Mutating a minibinder against adenylate kinase

The surface this binder covers on Bacteroidota adenylate kinase is a mix of helices and loops. A glycine-containing loop offers exposed backbone beside small hydrophobic side chains, a helix presents a phenylalanine among polar neighbors, and charged residues are scattered around both.

The target sequence: MINLVIFGPLGSGKGTQAQKIKEKYGFIHFSTGDLLRDEIKKQTPLGKNIEMVVNSGALVSDELIEEIVKEFIKNNKNARGIIFDGFPRTLHQAEMLDKELANNNMKIDLVIKLDIPEATIKNRLQYRALKEGRADDNDETINNRLQFYYNHTLPILNYYKKTNKNIVDIYGDRDVNEVFNDICKQIDRLL

The starting binder, 63 residues with three helices: MDYKKNFEKALELVKNMPDLYEKLEKELKYYIEKEKKGELTQEDLDKIAKGLKKFYREYQYDD

Predicted structure:
Amino acid sequence: MINLVIFGPLGSGKGTQAQKIKEKYGFIHFSTGDLLRDEIKKQTPLGKNIEMVVNSGALVSDELIEEIVKEFIKNNKNARGIIFDGFPRTLHQAEMLDKELANNNMKIDLVIKLDIPEATIKNRLQYRALKEGRADDNDETINNRLQFYYNHTLPILNYYKKTNKNIVDIYGDRDVNEVFNDICKQIDRLL
Amino acid sequence: MDYKKNFEKALELVKNMPDLYEKLEKELKYYIEKEKKGELTQEDLDKIAKGLKKFYREYQYDD
Repeated sequence: MINLVIFGPLGSGKGTQAQKIKEKYGFIHFSTGDLLRDEIKKQTPLGKNIEMVVNSGALVSDELIEEIVKEFIKNNKNARGIIFDGFPRTLHQAEMLDKELANNNMKIDLVIKLDIPEATIKNRLQYRALKEGRADDNDETINNRLQFYYNHTLPILNYYKKTNKNIVDIYGDRDVNEVFNDICKQIDRLL
Repeated sequence: MDYKKNFEKALELVKNMPDLYEKLEKELKYYIEKEKKGELTQEDLDKIAKGLKKFYREYQYDD
């Protein structure tokens, strides 16, 4: 079983790479946002609570997110692997993820960090905003989301260095298939 | 719905980003003053909820 975390800011192509990894290796894709939406769609008591919280403009509690993550790990411990995409987003979540994986005889086997120049990200996001007709995605909003990503990802990467995770930097300002081939080289070393 | 509490949780998420923090704090103060004058409407509350929903999606759990 191979479990990986993929890091990349908004506009890095992280989602595209995660989908290609899923298609090639048969790994299960974890996305916090997708799992929250899926739980809402099921209309369980938990899903109804999440829906009420989200629609009221309230913070989804750490406890609620942790409950969903723990259930996901438990239900997928026999998968070929898991791709953690957009999680962890805090140091607390990184520590919790390690503990919960260990409780299921699992671990993070690979941490992929997509490195892309900020200018390239901004160009990609500006083009996307124009193509989708979203005039409210301005440079200030993009800069805030990028700064938030970098400020909150650095402590997580430092934690993964201190806990001896296998962290690989992959240059992402290339053709999507060249990036994917480099990712595949790293995954194939673990097979 | 307690819009002040919801704004304060958003401020906590971005406490290490002074420019964004200040912008959100000014927006909260605007609505607090509007409420003190008796001018806060249901349309205002719906706008706040919608804006914070987008904020949490973008900063808490998407991308």

Every structure and outcome here is computed by a predictive model, and none is measured. Each mutant is built on and compared with the best binder so far, called the reference.

1. All told, the L13I/Y59G/D62Q mutant is predicted to bind far more weakly. In the starting binder, Leu13 only grazes the target, Tyr59 on helix 3 rests against the target's Arg145 and Phe148, and Asp62 in the tail pairs with its Arg37. The mutant, which has no reliable pose, gives up both a ring and a charge, so the blame cannot be assigned.

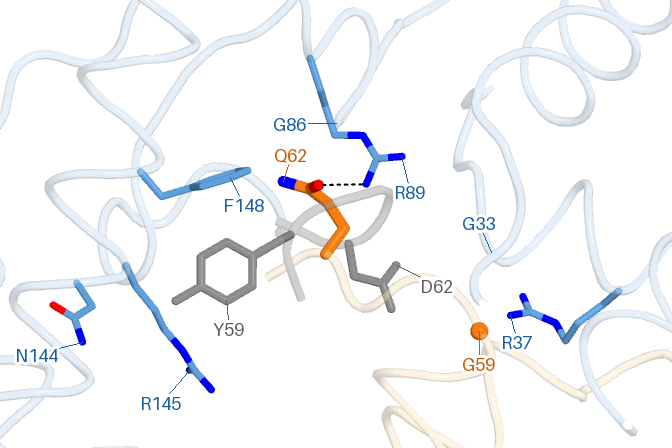
D62Q and Y59G near the target's Arg37, Arg89, Arg145 and Phe148, with old side chains in gray, new ones in orange and target residues in blue. Only one of the repeated predictions is pictured each time, with dashes for its possible hydrogen bonds; the text follows the consensus of the predictions, so the two can differ.

2. If Y56M were made, binding would probably be compromised. The binder's Tyr56, on helix 3, lies across the target's loop at Gly57, Ala58 and Leu59. With methionine, the model cannot settle on a pose. A flexible, nonpolar chain may be a poor match for this stretch of exposed backbone.

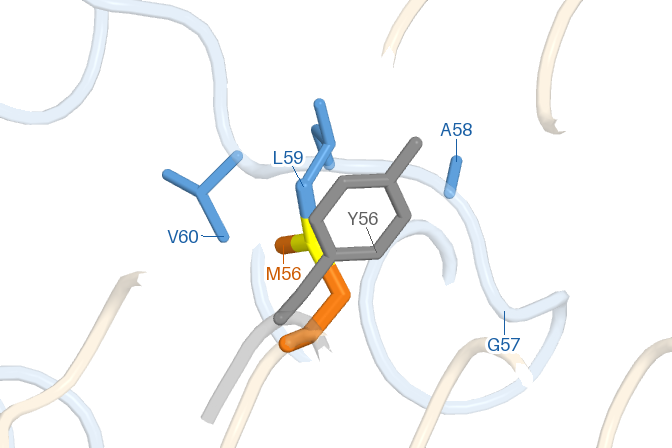
Y56M beside the target's Gly57, Ala58 and Leu59.

3. Against the reference, the Y59E mutant loses heavily on predicted affinity. Glutamate might seem a natural partner for the target's Arg145, but no convincing pose emerges. The likely cost is the tyrosine ring, which covers both that arginine and Phe148.

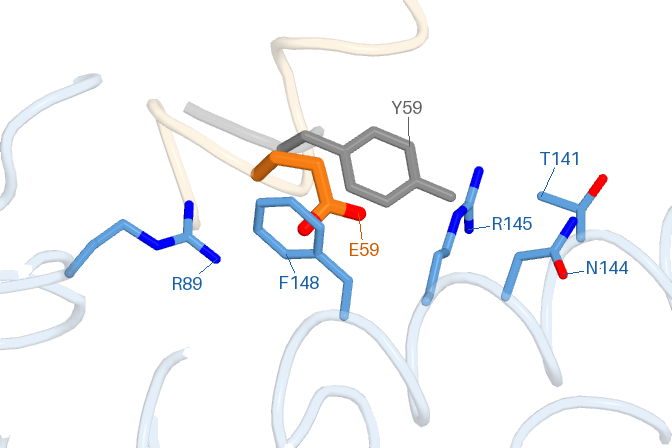
Y59E with the target's Arg89, Arg145 and Phe148.

4. Swapped into the reference, L20M/E58D/Y61K sharply impairs modelled binding. The binder's Leu20 normally touches the target's Asn144, Glu58 forms a salt bridge with its Arg145, and Tyr61 sits against its Thr32, Gly33 and Leu36. With all three replaced, the binder's placement is uncertain and their effects cannot be separated.

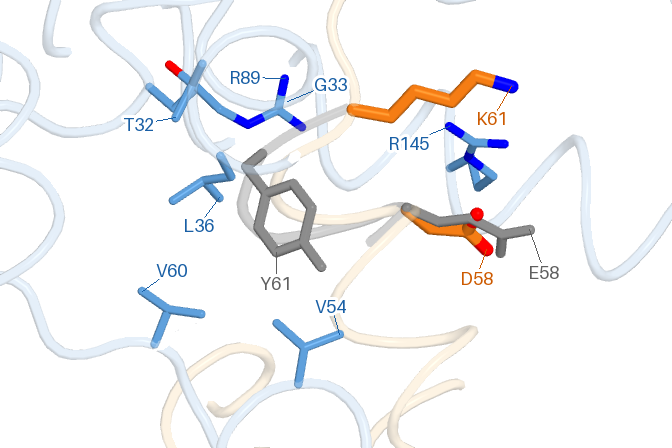
Y61K and E58D, overlaid on the reference pose, near the target's Thr32, Gly33, Leu36 and Arg145.

5. Honestly, the K9Q mutant looks like an improvement in the prediction. Lys9, on helix 1, simply leans on the target's Leu59, whereas glutamine hydrogen-bonds to that residue's backbone. A neutral amide can both donate and accept such bonds, which plausibly suits an exposed loop. The binder's Leu13 also gains a backbone hydrogen bond to the target's His152. K9Q joins the reference.

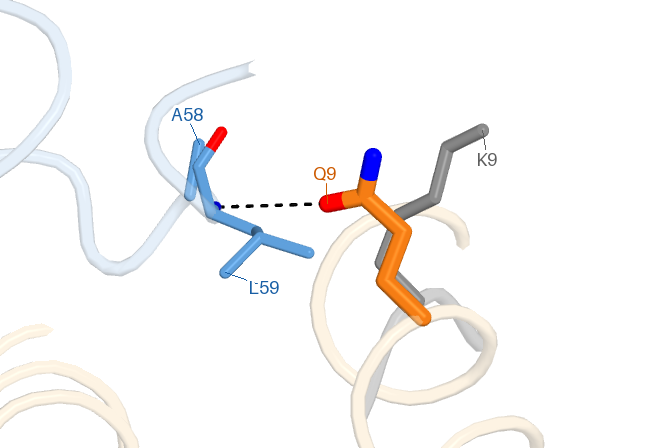
K9Q next to the target's Ala58 and Leu59.

6. In silico, the K54A mutant's affinity declines relative to the reference. Lys54, on helix 3, forms a salt bridge with the target's Asp136. Alanine has neither the reach nor the charge and keeps no steady contact, so the missing ion pair is the probable cause.

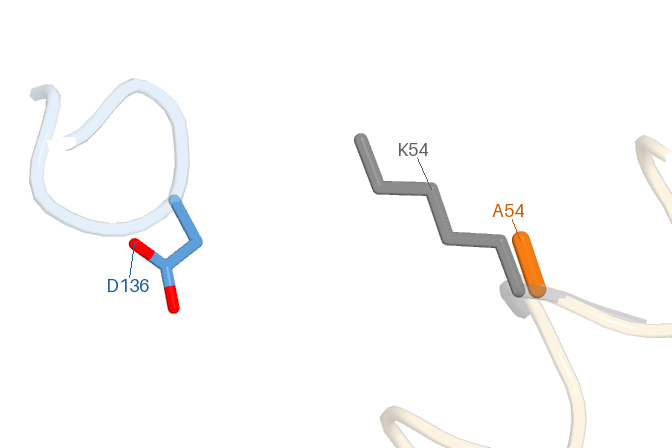
K54A and the target's Asp136.

7. All told, the A49P/K54T/Y59F mutant is expected to bind much more weakly, and its pose is unresolved. Proline could distort helix 3 where Ala49 meets the target's Ser56. Threonine removes the charge facing the target's Asp136, and phenylalanine drops the hydroxyl from Tyr59. Any of these could contribute.

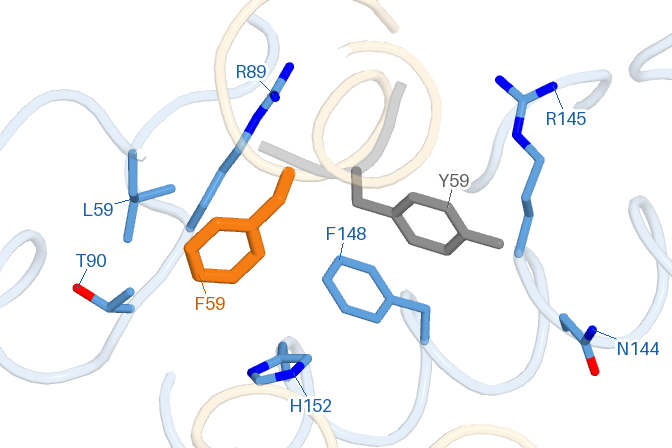
Y59F among the target's Arg89, Arg145 and Phe148.

8. If Y59F were made alone, binding would probably suffer. The binder's new phenylalanine still covers the target's Arg145 and Phe148, and its backbone even picks up a hydrogen bond to Arg89. These contacts do not explain the decline, but tyrosine is preferred even to its closest relative.

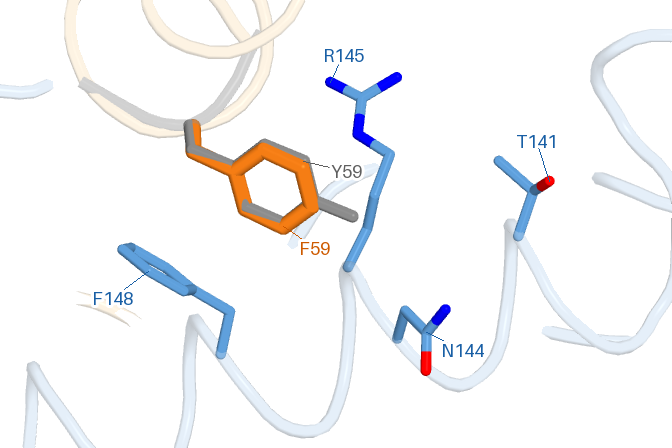
Y59F against the target's Arg145 and Phe148.

9. Against the reference, the E58D mutant loses by a wide margin on computed affinity. The binder's Glu58 now rests on the target's Arg145, close to the like-charged Asp136. Aspartate makes a salt bridge with Arg145 and touches Phe148, which sounds promising. However, contacts shift elsewhere, and the binder's Lys54 loses its bridge to Asp136. Perhaps the shorter side chain pulls the binder out of position.

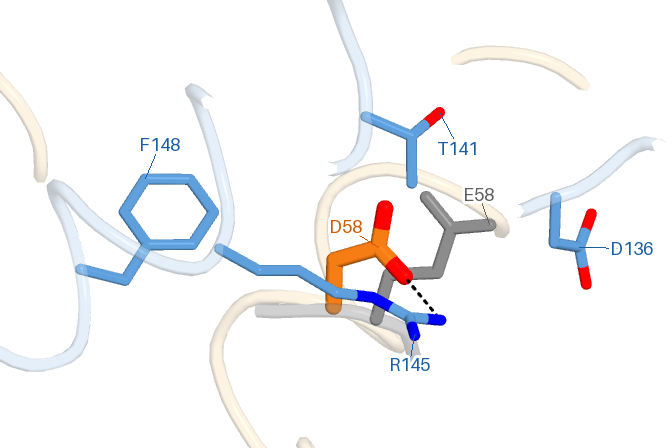
E58D with the target's Asp136, Arg145 and Phe148.

10. Swapped into the reference, Y56N boosts predicted binding. Asparagine covers less of the target's loop than tyrosine does, but it keeps contact with Leu59 and hydrogen-bonds to the backbone of Gly57. Methionine's side chain cannot make that bond, which may explain their different fates. The binder's Gln60 also gains a hydrogen bond to the target's Val60 backbone, while Leu13 and Tyr61 lose their backbone bonds to the target. Y56N is carried forward.

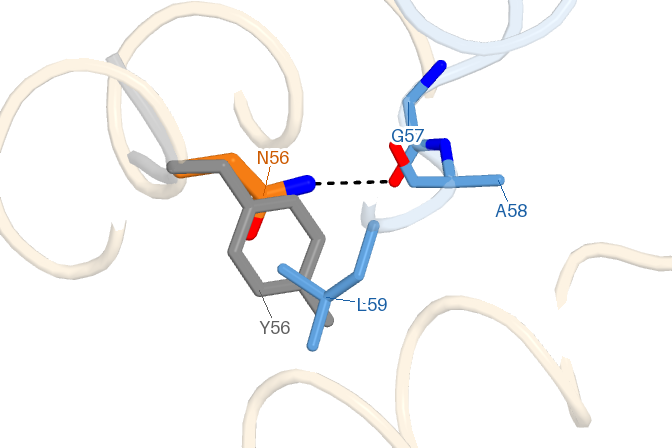
Y56N beside the target's Gly57, Ala58 and Leu59.

11. Honestly, the K23Y mutant looks like a step backward in the model. Lys23, on helix 2, pairs with the target's Glu140, and tyrosine finds no lasting contact in its place. As at binder position 54, a positive charge seems to be what the nearby acid needs.

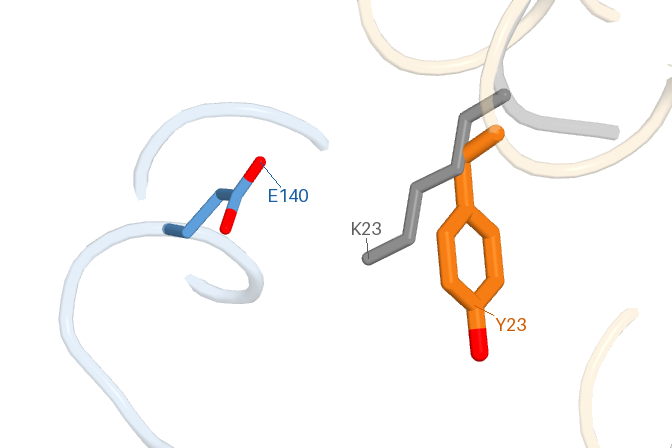
K23Y and the target's Glu140.

12. In silico, the Y61P mutant's affinity falls far below that of the reference. Tyr61, just past helix 3, nestles against the target's Thr32, Gly33 and Leu36. Proline leaves that patch and merely brushes Arg89 and Phe148. The binder's Lys23, Glu58 and Gln60 lose contacts too, suggesting that the tyrosine helps seat the whole binder.

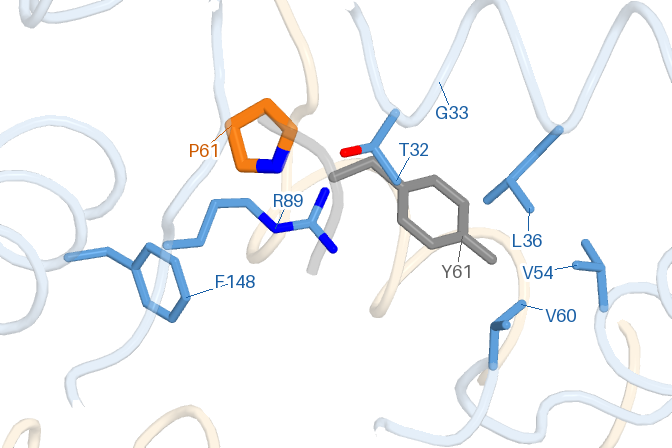
Y61P near the target's Thr32, Gly33, Leu36, Arg89 and Phe148.

13. All told, the E58F mutant is predicted to bind about as well as the reference, and it is not kept. Phenylalanine lies against the target's Arg145 just as glutamate does. Together with the aspartate result, this hints that reach matters more than negative charge at binder position 58.

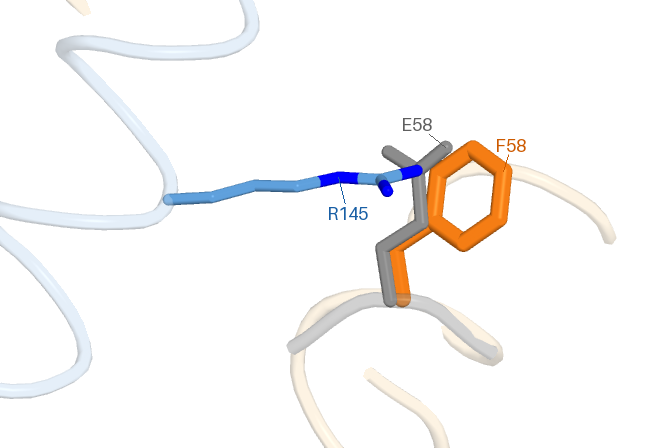
E58F against the target's Arg145.

14. If N6E were made, binding would probably be badly compromised. Asn6, on helix 1, hydrogen-bonds to the backbone of the target's Ser56 and touches Gly57 and Ala58. Glutamate bonds to the Leu59 backbone instead, while the binder's Gln9 loses its own bond there and Ala49 leaves Ser56. A carboxylate cannot donate a hydrogen bond as an amide does, which may force this rearrangement.

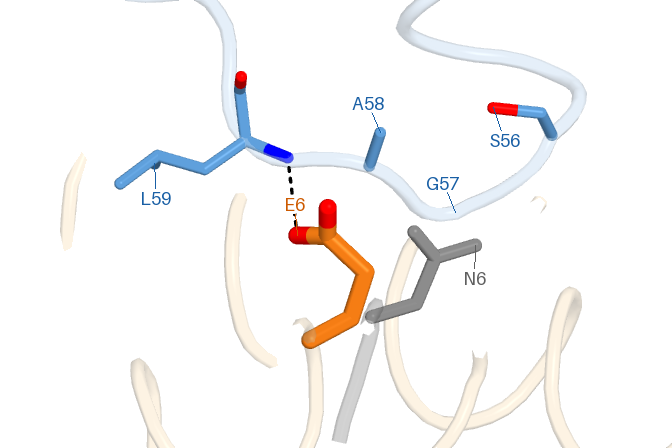
N6E along the target's Ser56, Gly57, Ala58 and Leu59.

15. Against the reference, the N16D/L20V/D62E mutant wins on predicted affinity. In the loop after helix 1, Asn16 hardly reaches the target's Asn151, whereas aspartate rests on His152 and hydrogen-bonds to it. Valine preserves leucine's contact with the target's Asn144. In the tail, Glu62 trades aspartate's salt bridges to the target's Lys14 and Arg89 for one to Arg37, and its backbone bonds to Arg89. The credit cannot be divided, and all three mutations enter the reference.

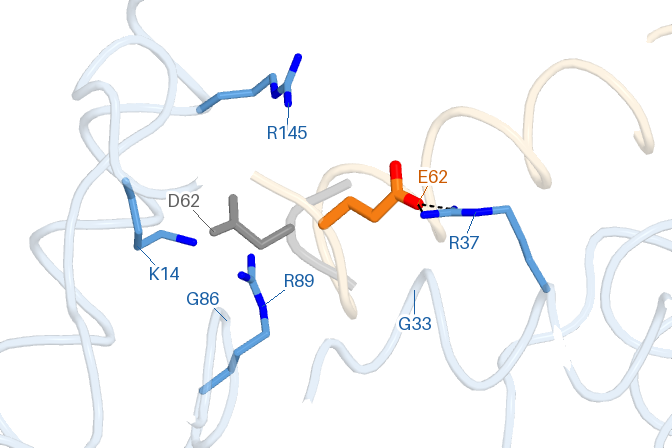
D62E among the target's Lys14, Arg37 and Arg89.

16. Swapped into the reference, D16H impairs modelled binding. The binder's histidine gives up the target's His152 and only skims Asn151, much as the original asparagine did. This supports a role for the Asp16 hydrogen bond, although the tail also rearranges: Glu62 moves from the target's Arg37 to Lys14, and Asp63 loses its bridge to Lys14.

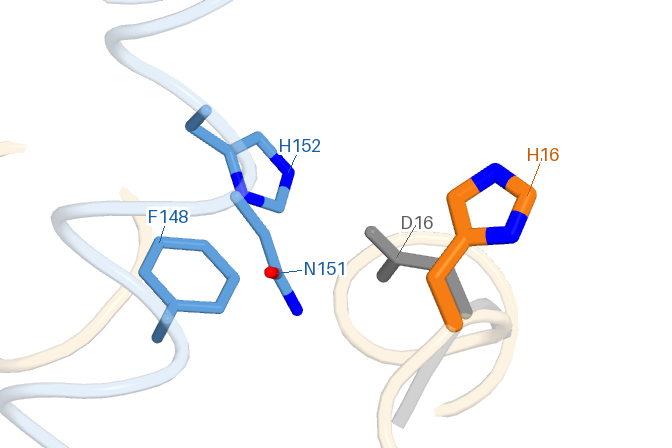
D16H near the target's Asn151 and His152.

17. Honestly, the M17H/A49M/Y61V mutant looks like a big step backward computationally, with no dependable pose. The binder's Met17 normally spans the target's Asn144, Gln147 and Phe148, and Ala49 fits against its Ser56. Valine is probably too small to replace Tyr61 on the target's Thr32, Gly33 and Leu36, but the other two mutations could matter just as much.

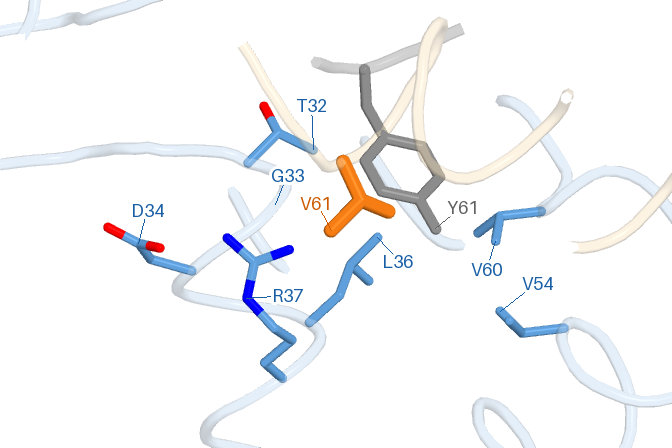
Y61V, overlaid on the reference pose, near the target's Thr32, Gly33 and Leu36.

The best design overall is mutant 15, which carries K9Q/N16D/L20V/Y56N/D62E. It is predicted to bind far better than the starting binder, and its interface is modelled with confidence.

Its sequence: MDYKKNFEQALELVKDMPDVYEKLEKELKYYIEKEKKGELTQEDLDKIAKGLKKFNREYQYED

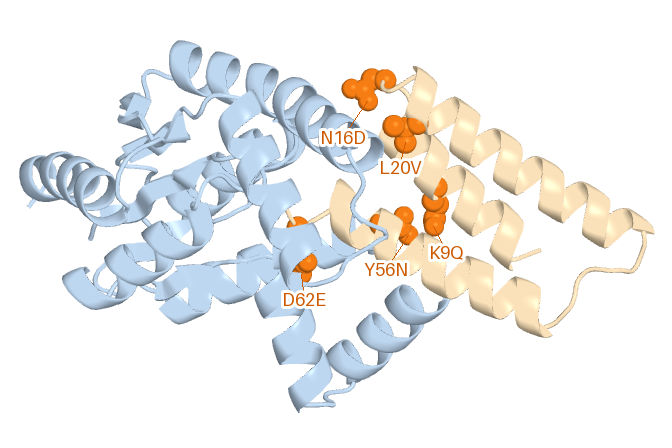
The final complex, with the target in pale blue, the binder in pale orange and side chains that differ from the start as orange spheres.

So what does this target want? Along its loop from Ser56 to Val60, the predictions favor neutral amides that hydrogen-bond to backbone: the binder's Asn6, Gln9, Asn56 and Gln60, the last of which is never varied here. They also favor binder Tyr59 over the target's Arg145 and Phe148, and Tyr61 against its Thr32, Gly33 and Leu36. Binder position 58 accepts glutamate or phenylalanine.

Around these contacts, the predictions favor binder lysines at 23 and 54 for the target's Glu140 and Asp136, and aspartate at 16 for its His152. The binder's acidic tail meets the target's Lys14, Arg37 and Arg89, though its pairings vary.

In the binder, the predictions argue against replacing Tyr59 or Tyr61, removing either of those lysines, or introducing glutamate at 6, histidine at 16, methionine at 56 or aspartate at 58. A new contact is worth judging alongside whatever the rest of the interface loses.